The target is a TPR repeat-containing protein from Burkholderia.

Target sequence: MKLDPANRLALEATGIAAIRRNRPDAAVGIFEGMNRAYPDDAHVIANLAVAYRRTGRIDDAMQLYRRVKTLNPPLAQWLYDEELEGVATP

Starting nanobody, numbered sequentially along the chain: QVQLVESGGGMVQPGGSLRLSCAASGFTFGNYSMSWVRRAPGKGPEWVSYIRGNGGITIYADSVKGRFTISRDNAKNTLYLQMNSLKPEDTALYYCARYSRIGIGRPDYWGQGTQVTVSS

The two are predicted to dock like this:
Amino acid sequence: MKLDPANRLALEATGIAAIRRNRPDAAVGIFEGMNRAYPDDAHVIANLAVAYRRTGRIDDAMQLYRRVKTLNPPLAQWLYDEELEGVATP
Amino acid sequence: QVQLVESGGGMVQPGGSLRLSCAASGFTFGNYSMSWVRRAPGKGPEWVSYIRGNGGITIYADSVKGRFTISRDNAKNTLYLQMNSLKPEDTALYYCARYSRIGIGRPDYWGQGTQVTVSS
């Protein structure tokens, strides 16, 4: 199921809305699907990392952060600043 | 109402300097990371620089590193871009952009832009 650009933007908005409504579990499903369709899209990866962090999957979120850092440094810094800084890593 | 108003653009010769300002209102400015983004004639947007909400972290595109300095004064709700050693390729409309606090990683608000023209 391949997404055209308009559908990609709509799914991104839906996943973001799920995070904002405190439904990160729903956002995981949306962004995992988008990640399968667009595996090197830094914004999809970053928002999946947000969803993973908010569902307690910290190691998965950090792995994705490292990928975002190579693809899009300002986006990676935003992700770290807003979601990952201060999250304890044992 | 979130508002961002850029100013300080103008025409300068190569090697010159300009300081851009972005006046922010309608939100708690210090809680938001910000960027400068520019759009050269006939081209798409190009990210220039990013600053964390508290000002502690700044990053720059390779093309402007060493020449541009992003800063902010959270007491005055103002973002700045000091541009030194300007080159013709820096000619563009410069926007300040606010990042969302939640799950987007893209700017959610921009100003109208301020024009910078570098010509010999």

All structures and binding outcomes here are computed predictions, not measurements.

Problem: The first variant puts leucine in place of Ile104, a CDR3 residue that touches the target's Ile16 and hydrogen-bonds through its backbone to target Asn47. Where does its predicted binding stand against the starting design, our baseline?

Solution: About level, so the baseline stays. Leucine keeps the Ile16 contact without the hydrogen bond, suggesting that either greasy side chain serves here.

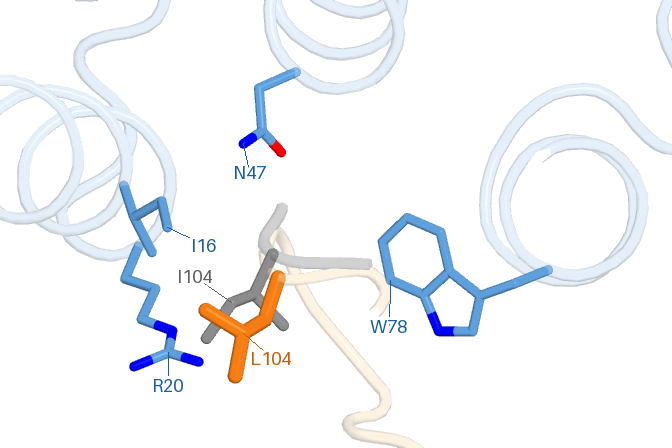
Leucine (orange) in place of Ile104 (gray), with target Ile16, Arg20, Asn47 and Trp78 in blue. The close-ups each come from a single predicted structure, whose polar contacts are dashed; only those that persist from model to model count as bonds in the text.

Problem: In CDR2, the binder's Ile57 rests against target Gln77. Does serine in place of Ile57 undermine the baseline's predicted binding?

Solution: No, it builds on it and becomes the baseline. Serine still touches Gln77 and hydrogen-bonds to both it and target Asp81, while binder Arg52 gains a bond to Asp81's backbone. A small hydroxyl probably suits this polar patch better than a hydrocarbon.

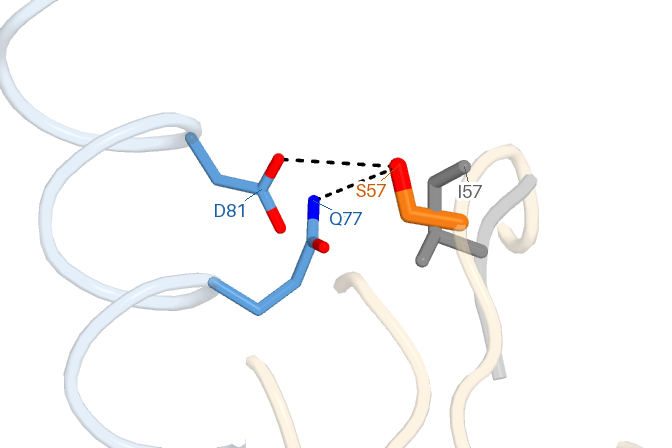
Serine in place of Ile57, with target Gln77 and Asp81.

Problem: Binder Ile59 lies against target Pro73, Pro74 and Gln77, and binder Ile104 against target Ile16. True or false: tyrosine in place of Ile59, with serine in place of Ile104, weakens predicted binding.

Solution: True, by a wide margin. The variant cannot be placed reliably on the target. Crowding at 59 or lost hydrophobic contact at 104 could be responsible.

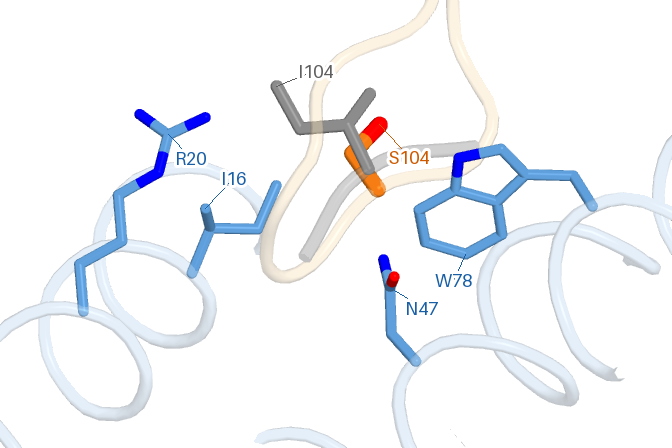
Serine in place of Ile104, with target Ile16, Arg20, Asn47 and Trp78.

Problem: Arg106 in CDR3 meets three target residues, forming a salt bridge with Glu12, leaning on His43 and sitting near the similarly charged Arg8. Where does isoleucine in place of Arg106 rank?

Solution: Behind the baseline in predicted binding. The His43 contact survives, but the salt bridge goes, as does binder Ser57's hydrogen bond to target Gln77. Attraction to Glu12 seems to outweigh repulsion from Arg8.

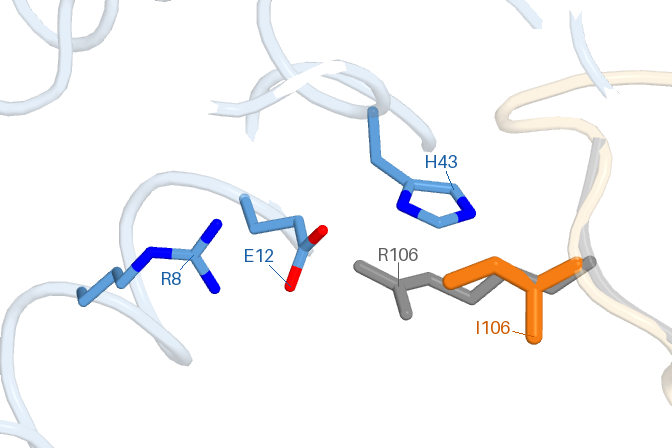
Isoleucine in place of Arg106, with target Arg8, Glu12 and His43.

Problem: Tyr50 in CDR2 presses against the target's Gln77 and Trp78 and hydrogen-bonds to its Asp81. Gly103 in CDR3 only grazes target Ile16, Ile19, Asn47 and Trp78. Do isoleucine in place of Tyr50 and glutamate in place of Gly103 undermine modelled binding?

Solution: Yes, severely, and no convincing complex emerges. Isoleucine lacks tyrosine's ring and hydroxyl, and glutamate brings charge to a largely greasy patch; either might be costly.

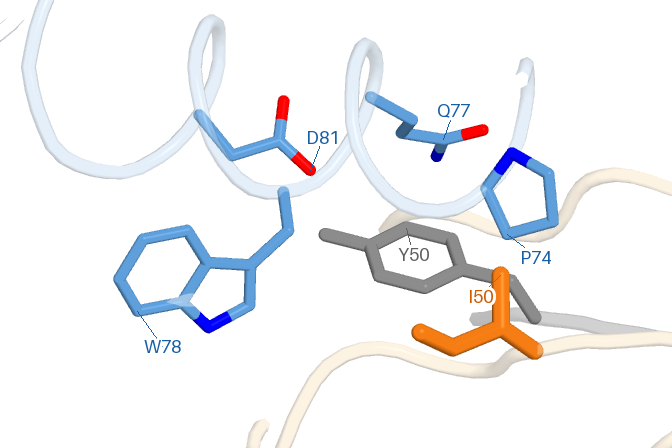
Isoleucine in place of Tyr50, with target Pro74, Gln77, Trp78 and Asp81.

Problem: Arg52 in CDR2 forms salt bridges with target Asp81 and Glu85, also resting on Asp81 and bonding to its backbone. True or false: asparagine in place of Arg52 weakens predicted binding.

Solution: True, and greatly, leaving no dependable binding position. Asparagine is neutral and probably too short to span the two acids.

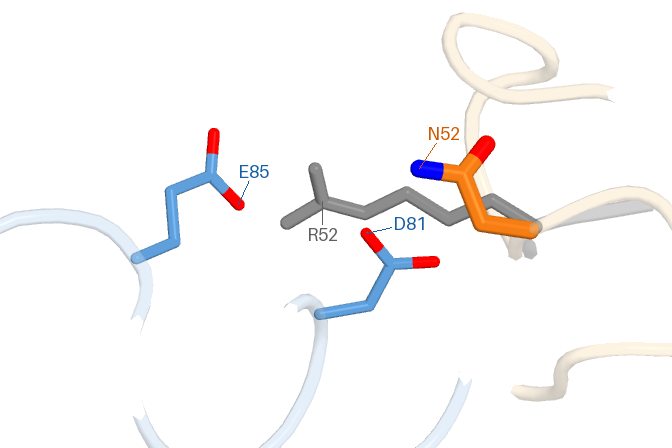
Asparagine in place of Arg52, with target Asp81 and Glu85.

Problem: Binder Gly105 brushes target His43, Leu75 and Trp78, while its neighbor Arg106 pairs with target Glu12. How does a variant with tyrosine in place of Gly105 and threonine in place of Arg106 compare?

Solution: It is predicted to fall far behind, with its placement uncertain. The ring may not fit where glycine sits, and threonine cannot form the salt bridge.

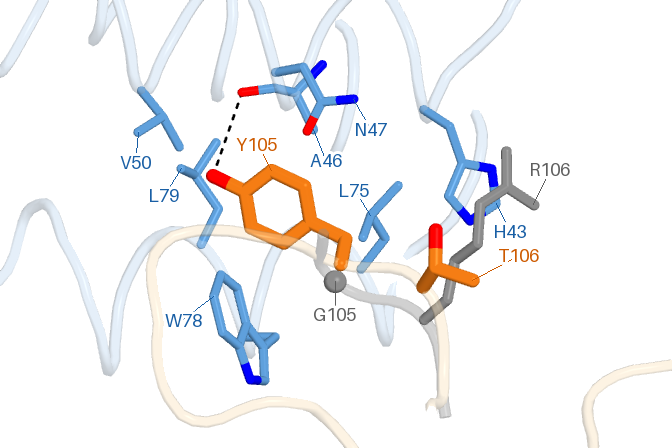
Tyrosine in place of Gly105 and threonine in place of Arg106, with target residues including His43, Leu75 and Trp78.

Problem: Ser33 in CDR1 just reaches target Asp81 and Glu82, and binder Gly103 skims the patch around target Ile16. Do valine in place of Ser33 and arginine in place of Gly103 undermine predicted binding?

Solution: No, the variant roughly keeps pace, and the baseline stays. Val33 meets target Trp78, and Arg103 forms a salt bridge with target Glu12. Elsewhere in the binder, Tyr50 and Ile104 gain contacts while Ser57 and Tyr99 lose some, so the effects may cancel.

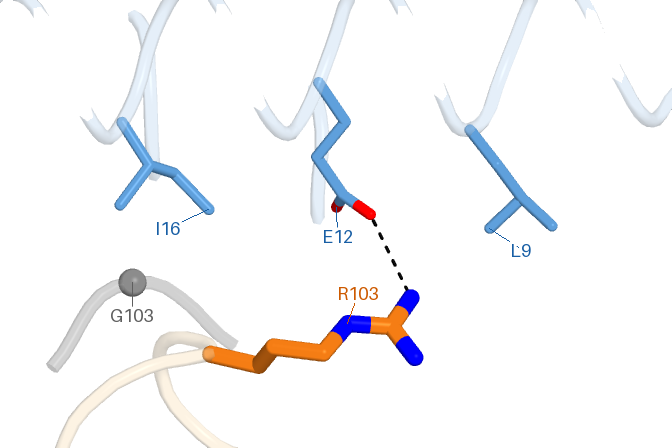
Arginine in place of Gly103, with the old binder overlaid on the new pose beside target Leu9, Glu12 and Ile16.

Problem: Binder Tyr50 engages target Gln77, Trp78 and Asp81. True or false: leucine in place of Tyr50 lowers expected affinity.

Solution: True, sharply. No trustworthy bound arrangement appears, which suggests that greasiness alone cannot replace tyrosine.

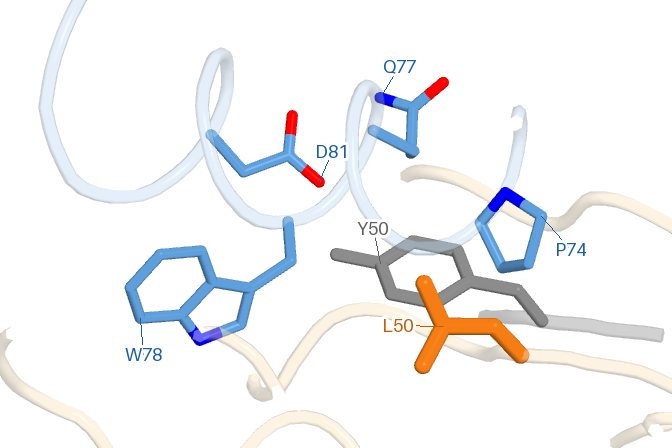
Leucine in place of Tyr50, with target Pro74, Gln77, Trp78 and Asp81.

Problem: Binder Arg52 bridges target Asp81 and Glu85, while binder Gly103 sits lightly by target Ile16 and Trp78. Where do tyrosine in place of Arg52 and tyrosine in place of Gly103 leave predicted binding?

Solution: Far behind the baseline, without a credible docking position. Losing the charge at 52 is a plausible cause, though the ring at 103 may contribute.

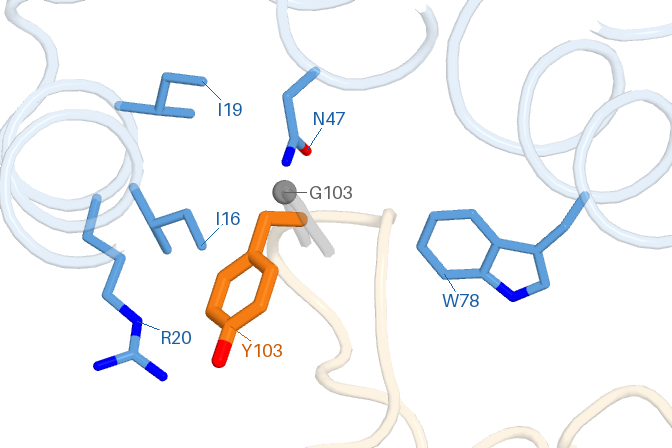
Tyrosine in place of Gly103, with target Ile16, Ile19, Arg20, Asn47 and Trp78.

Problem: Binder Tyr50 and Ser57 both touch target Gln77 and hydrogen-bond to target Asp81. Do isoleucine in place of Tyr50 and glycine in place of Ser57 undermine computed binding?

Solution: Yes, badly, and the complex is left in doubt. Two hydroxyl partners for Asp81 vanish together, which may explain the drop, but their shares cannot be separated.

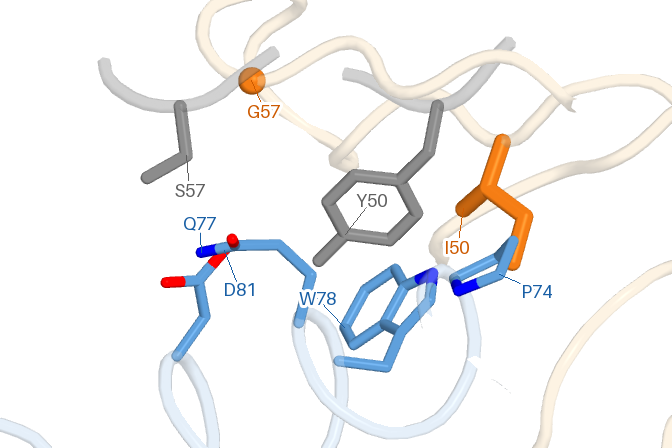
Isoleucine in place of Tyr50 and glycine in place of Ser57, with target Pro74, Gln77, Trp78 and Asp81.

Problem: Binder Tyr50 offers a ring to target Gln77 and Trp78 and a hydroxyl to target Asp81. True or false: serine in place of Tyr50 weakens predicted binding.

Solution: True, very much so, with no reliable fit. Serine has a hydroxyl but presumably lacks the reach and broad surface of tyrosine.

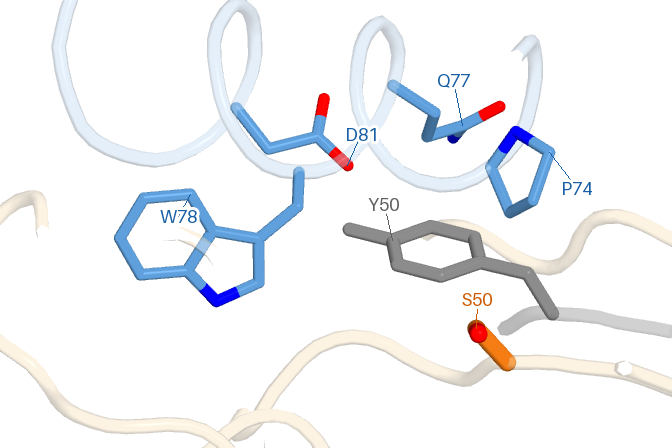
Serine in place of Tyr50, with target Pro74, Gln77, Trp78 and Asp81.

Problem: Binder Arg52 pairs with target Asp81 and Glu85, and binder Arg106 with target Glu12. Where does a variant with leucine in place of Arg52 and glycine in place of Arg106 stand?

Solution: Far behind in modelled binding, with its position unresolved. Removing both charges likely loosens two separate anchors.

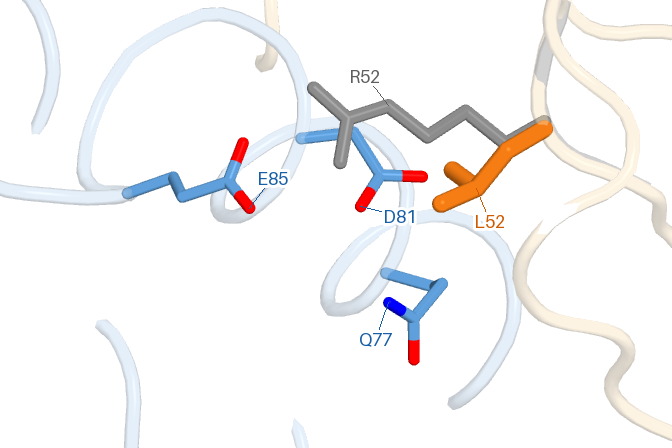
Leucine in place of Arg52, with the variant overlaid on the earlier pose beside target Gln77, Asp81 and Glu85.

Problem: While binder Arg52 holds target Asp81 and Glu85, Arg101 in CDR3 forms a salt bridge with target Glu82. Do lysine in place of Arg52 and serine in place of Arg101 undermine predicted binding?

Solution: Yes, they do. Lysine keeps the Glu85 bridge and touches Asp81, but no longer bonds to it. Ser101 hardly reaches Glu82, and binder Ser57 loses its hydrogen bond to target Gln77. Thinner pairing with these acids, through either edit, is the likely cost.

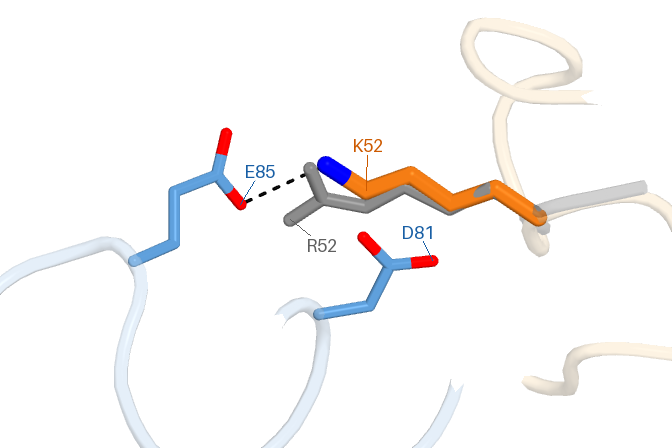
Lysine in place of Arg52, with target Asp81 and Glu85.

Problem: The binder's Arg52 and Arg106 supply salt bridges to target Asp81, Glu85 and Glu12. True or false: histidine in place of Arg52, with tyrosine in place of Arg106, weakens expected binding.

Solution: True, drastically, and no well-defined complex results. These largely uncharged rings are probably poor partners for the acids.

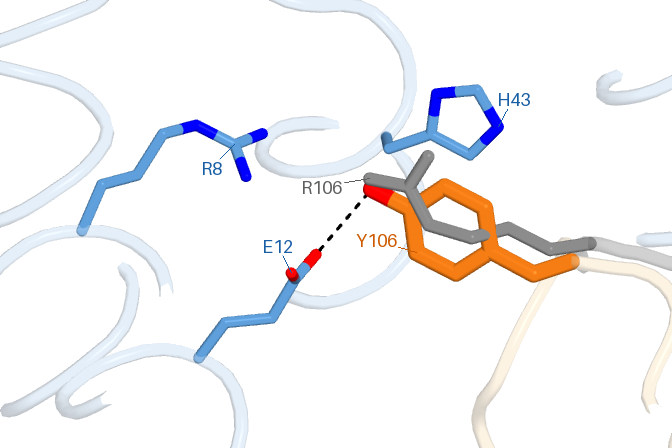
Tyrosine in place of Arg106, with target Arg8, Glu12 and His43.

Problem: Ser35 in CDR1 makes no consistent target contact, and binder Gly103 only brushes the patch around target Ile16. Where do asparagine in place of Ser35 and arginine in place of Gly103 put predicted binding?

Solution: Ahead, and both edits join the baseline. Arg103 forms a salt bridge with target Glu12, while Asn35 grazes target Pro74. Binder Ile104 gains contact with target Asn47 and Trp78, and binder Tyr99 with Pro74, though binder Ser57, Ile59 and Ser100 lose contacts. The bridge may help, but it gave no net gain alongside Val33, so neither edit earns sole credit.

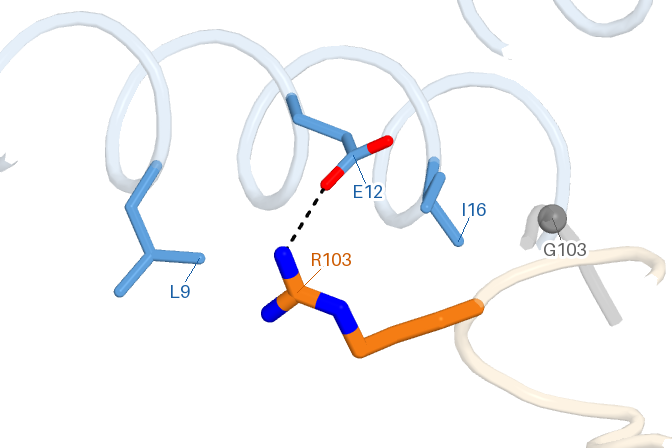
Arginine in place of Gly103, with the old binder overlaid on the new pose beside target Leu9, Glu12 and Ile16.

Problem: Binder Ile104 now nestles against target Asn47, Val50 and Trp78, while Pro107 in CDR3 has no lasting target contact. Do leucine in place of Ile104 and leucine in place of Pro107 undermine predicted binding?

Solution: No, they improve it greatly, and both are kept. Leu104 lies against target Ile19 and Trp78, while Leu107 still has no regular partner. The contacts do not explain so large a gain. Leu104 alone changed little in the starting design, so replacing proline may let the loop settle differently, or the intervening edits may matter.

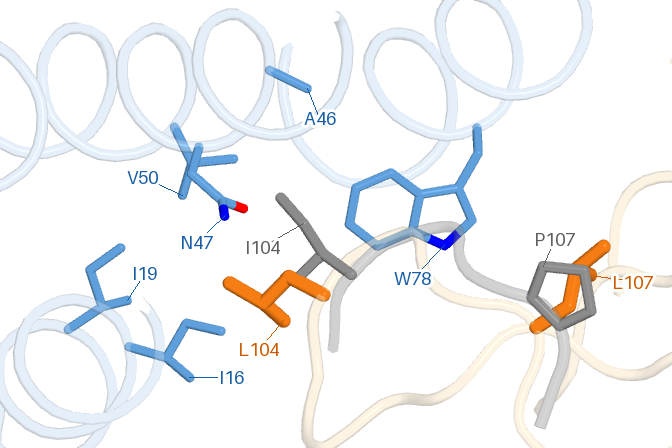
Leucines in place of Ile104 and Pro107, with target residues including Ile19, Asn47, Val50 and Trp78.

That variant is the best overall, with a confidently modelled interface and predicted binding far ahead of the start. It carries Asn35, Ser57, Arg103, Leu104 and Leu107.

Final sequence: QVQLVESGGGMVQPGGSLRLSCAASGFTFGNYSMNWVRRAPGKGPEWVSYIRGNGGSTIYADSVKGRFTISRDNAKNTLYLQMNSLKPEDTALYYCARYSRIRLGRLDYWGQGTQVTVSS

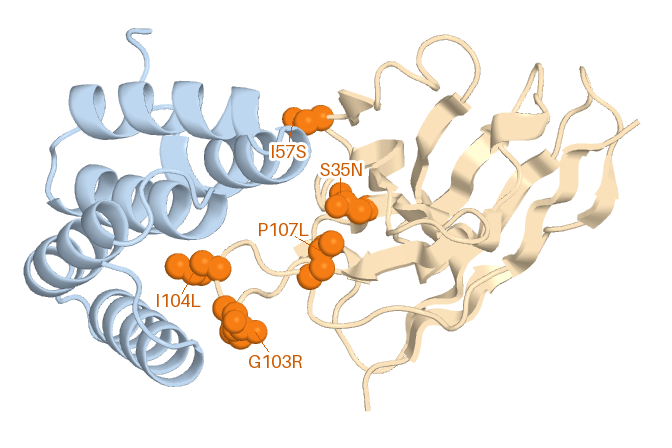
The whole final complex, with the target pale blue, the binder pale orange and side chains that differ from the start as orange spheres.

The predictions favor a binder that meets the target's acids with long, positive side chains: Arg52 for target Asp81 and Glu85, and Arg106 for target Glu12. Binder Arg101 and Arg103 fit the same pattern at target Glu82 and Glu12, though neither is tested alone. Near target Gln77 and Asp81, the favored binder residues are a tyrosine at 50 and a small, polar serine at 57.

Hydrophobic contact completes the modelled interface, with binder Trp47, Ile59 and Tyr99 around target Pro73 and Pro74, and binder Leu104 against target Ile19 and Trp78. Within the binder, Asn35 is favored together with Arg103, and Leu107 together with Leu104. The predictions argue against aliphatic or small residues at 50 and against removing the charge at 52 or 106. More tentatively, from paired edits, they suggest avoiding bulky rings at 59 and 105 and a small polar residue at 104.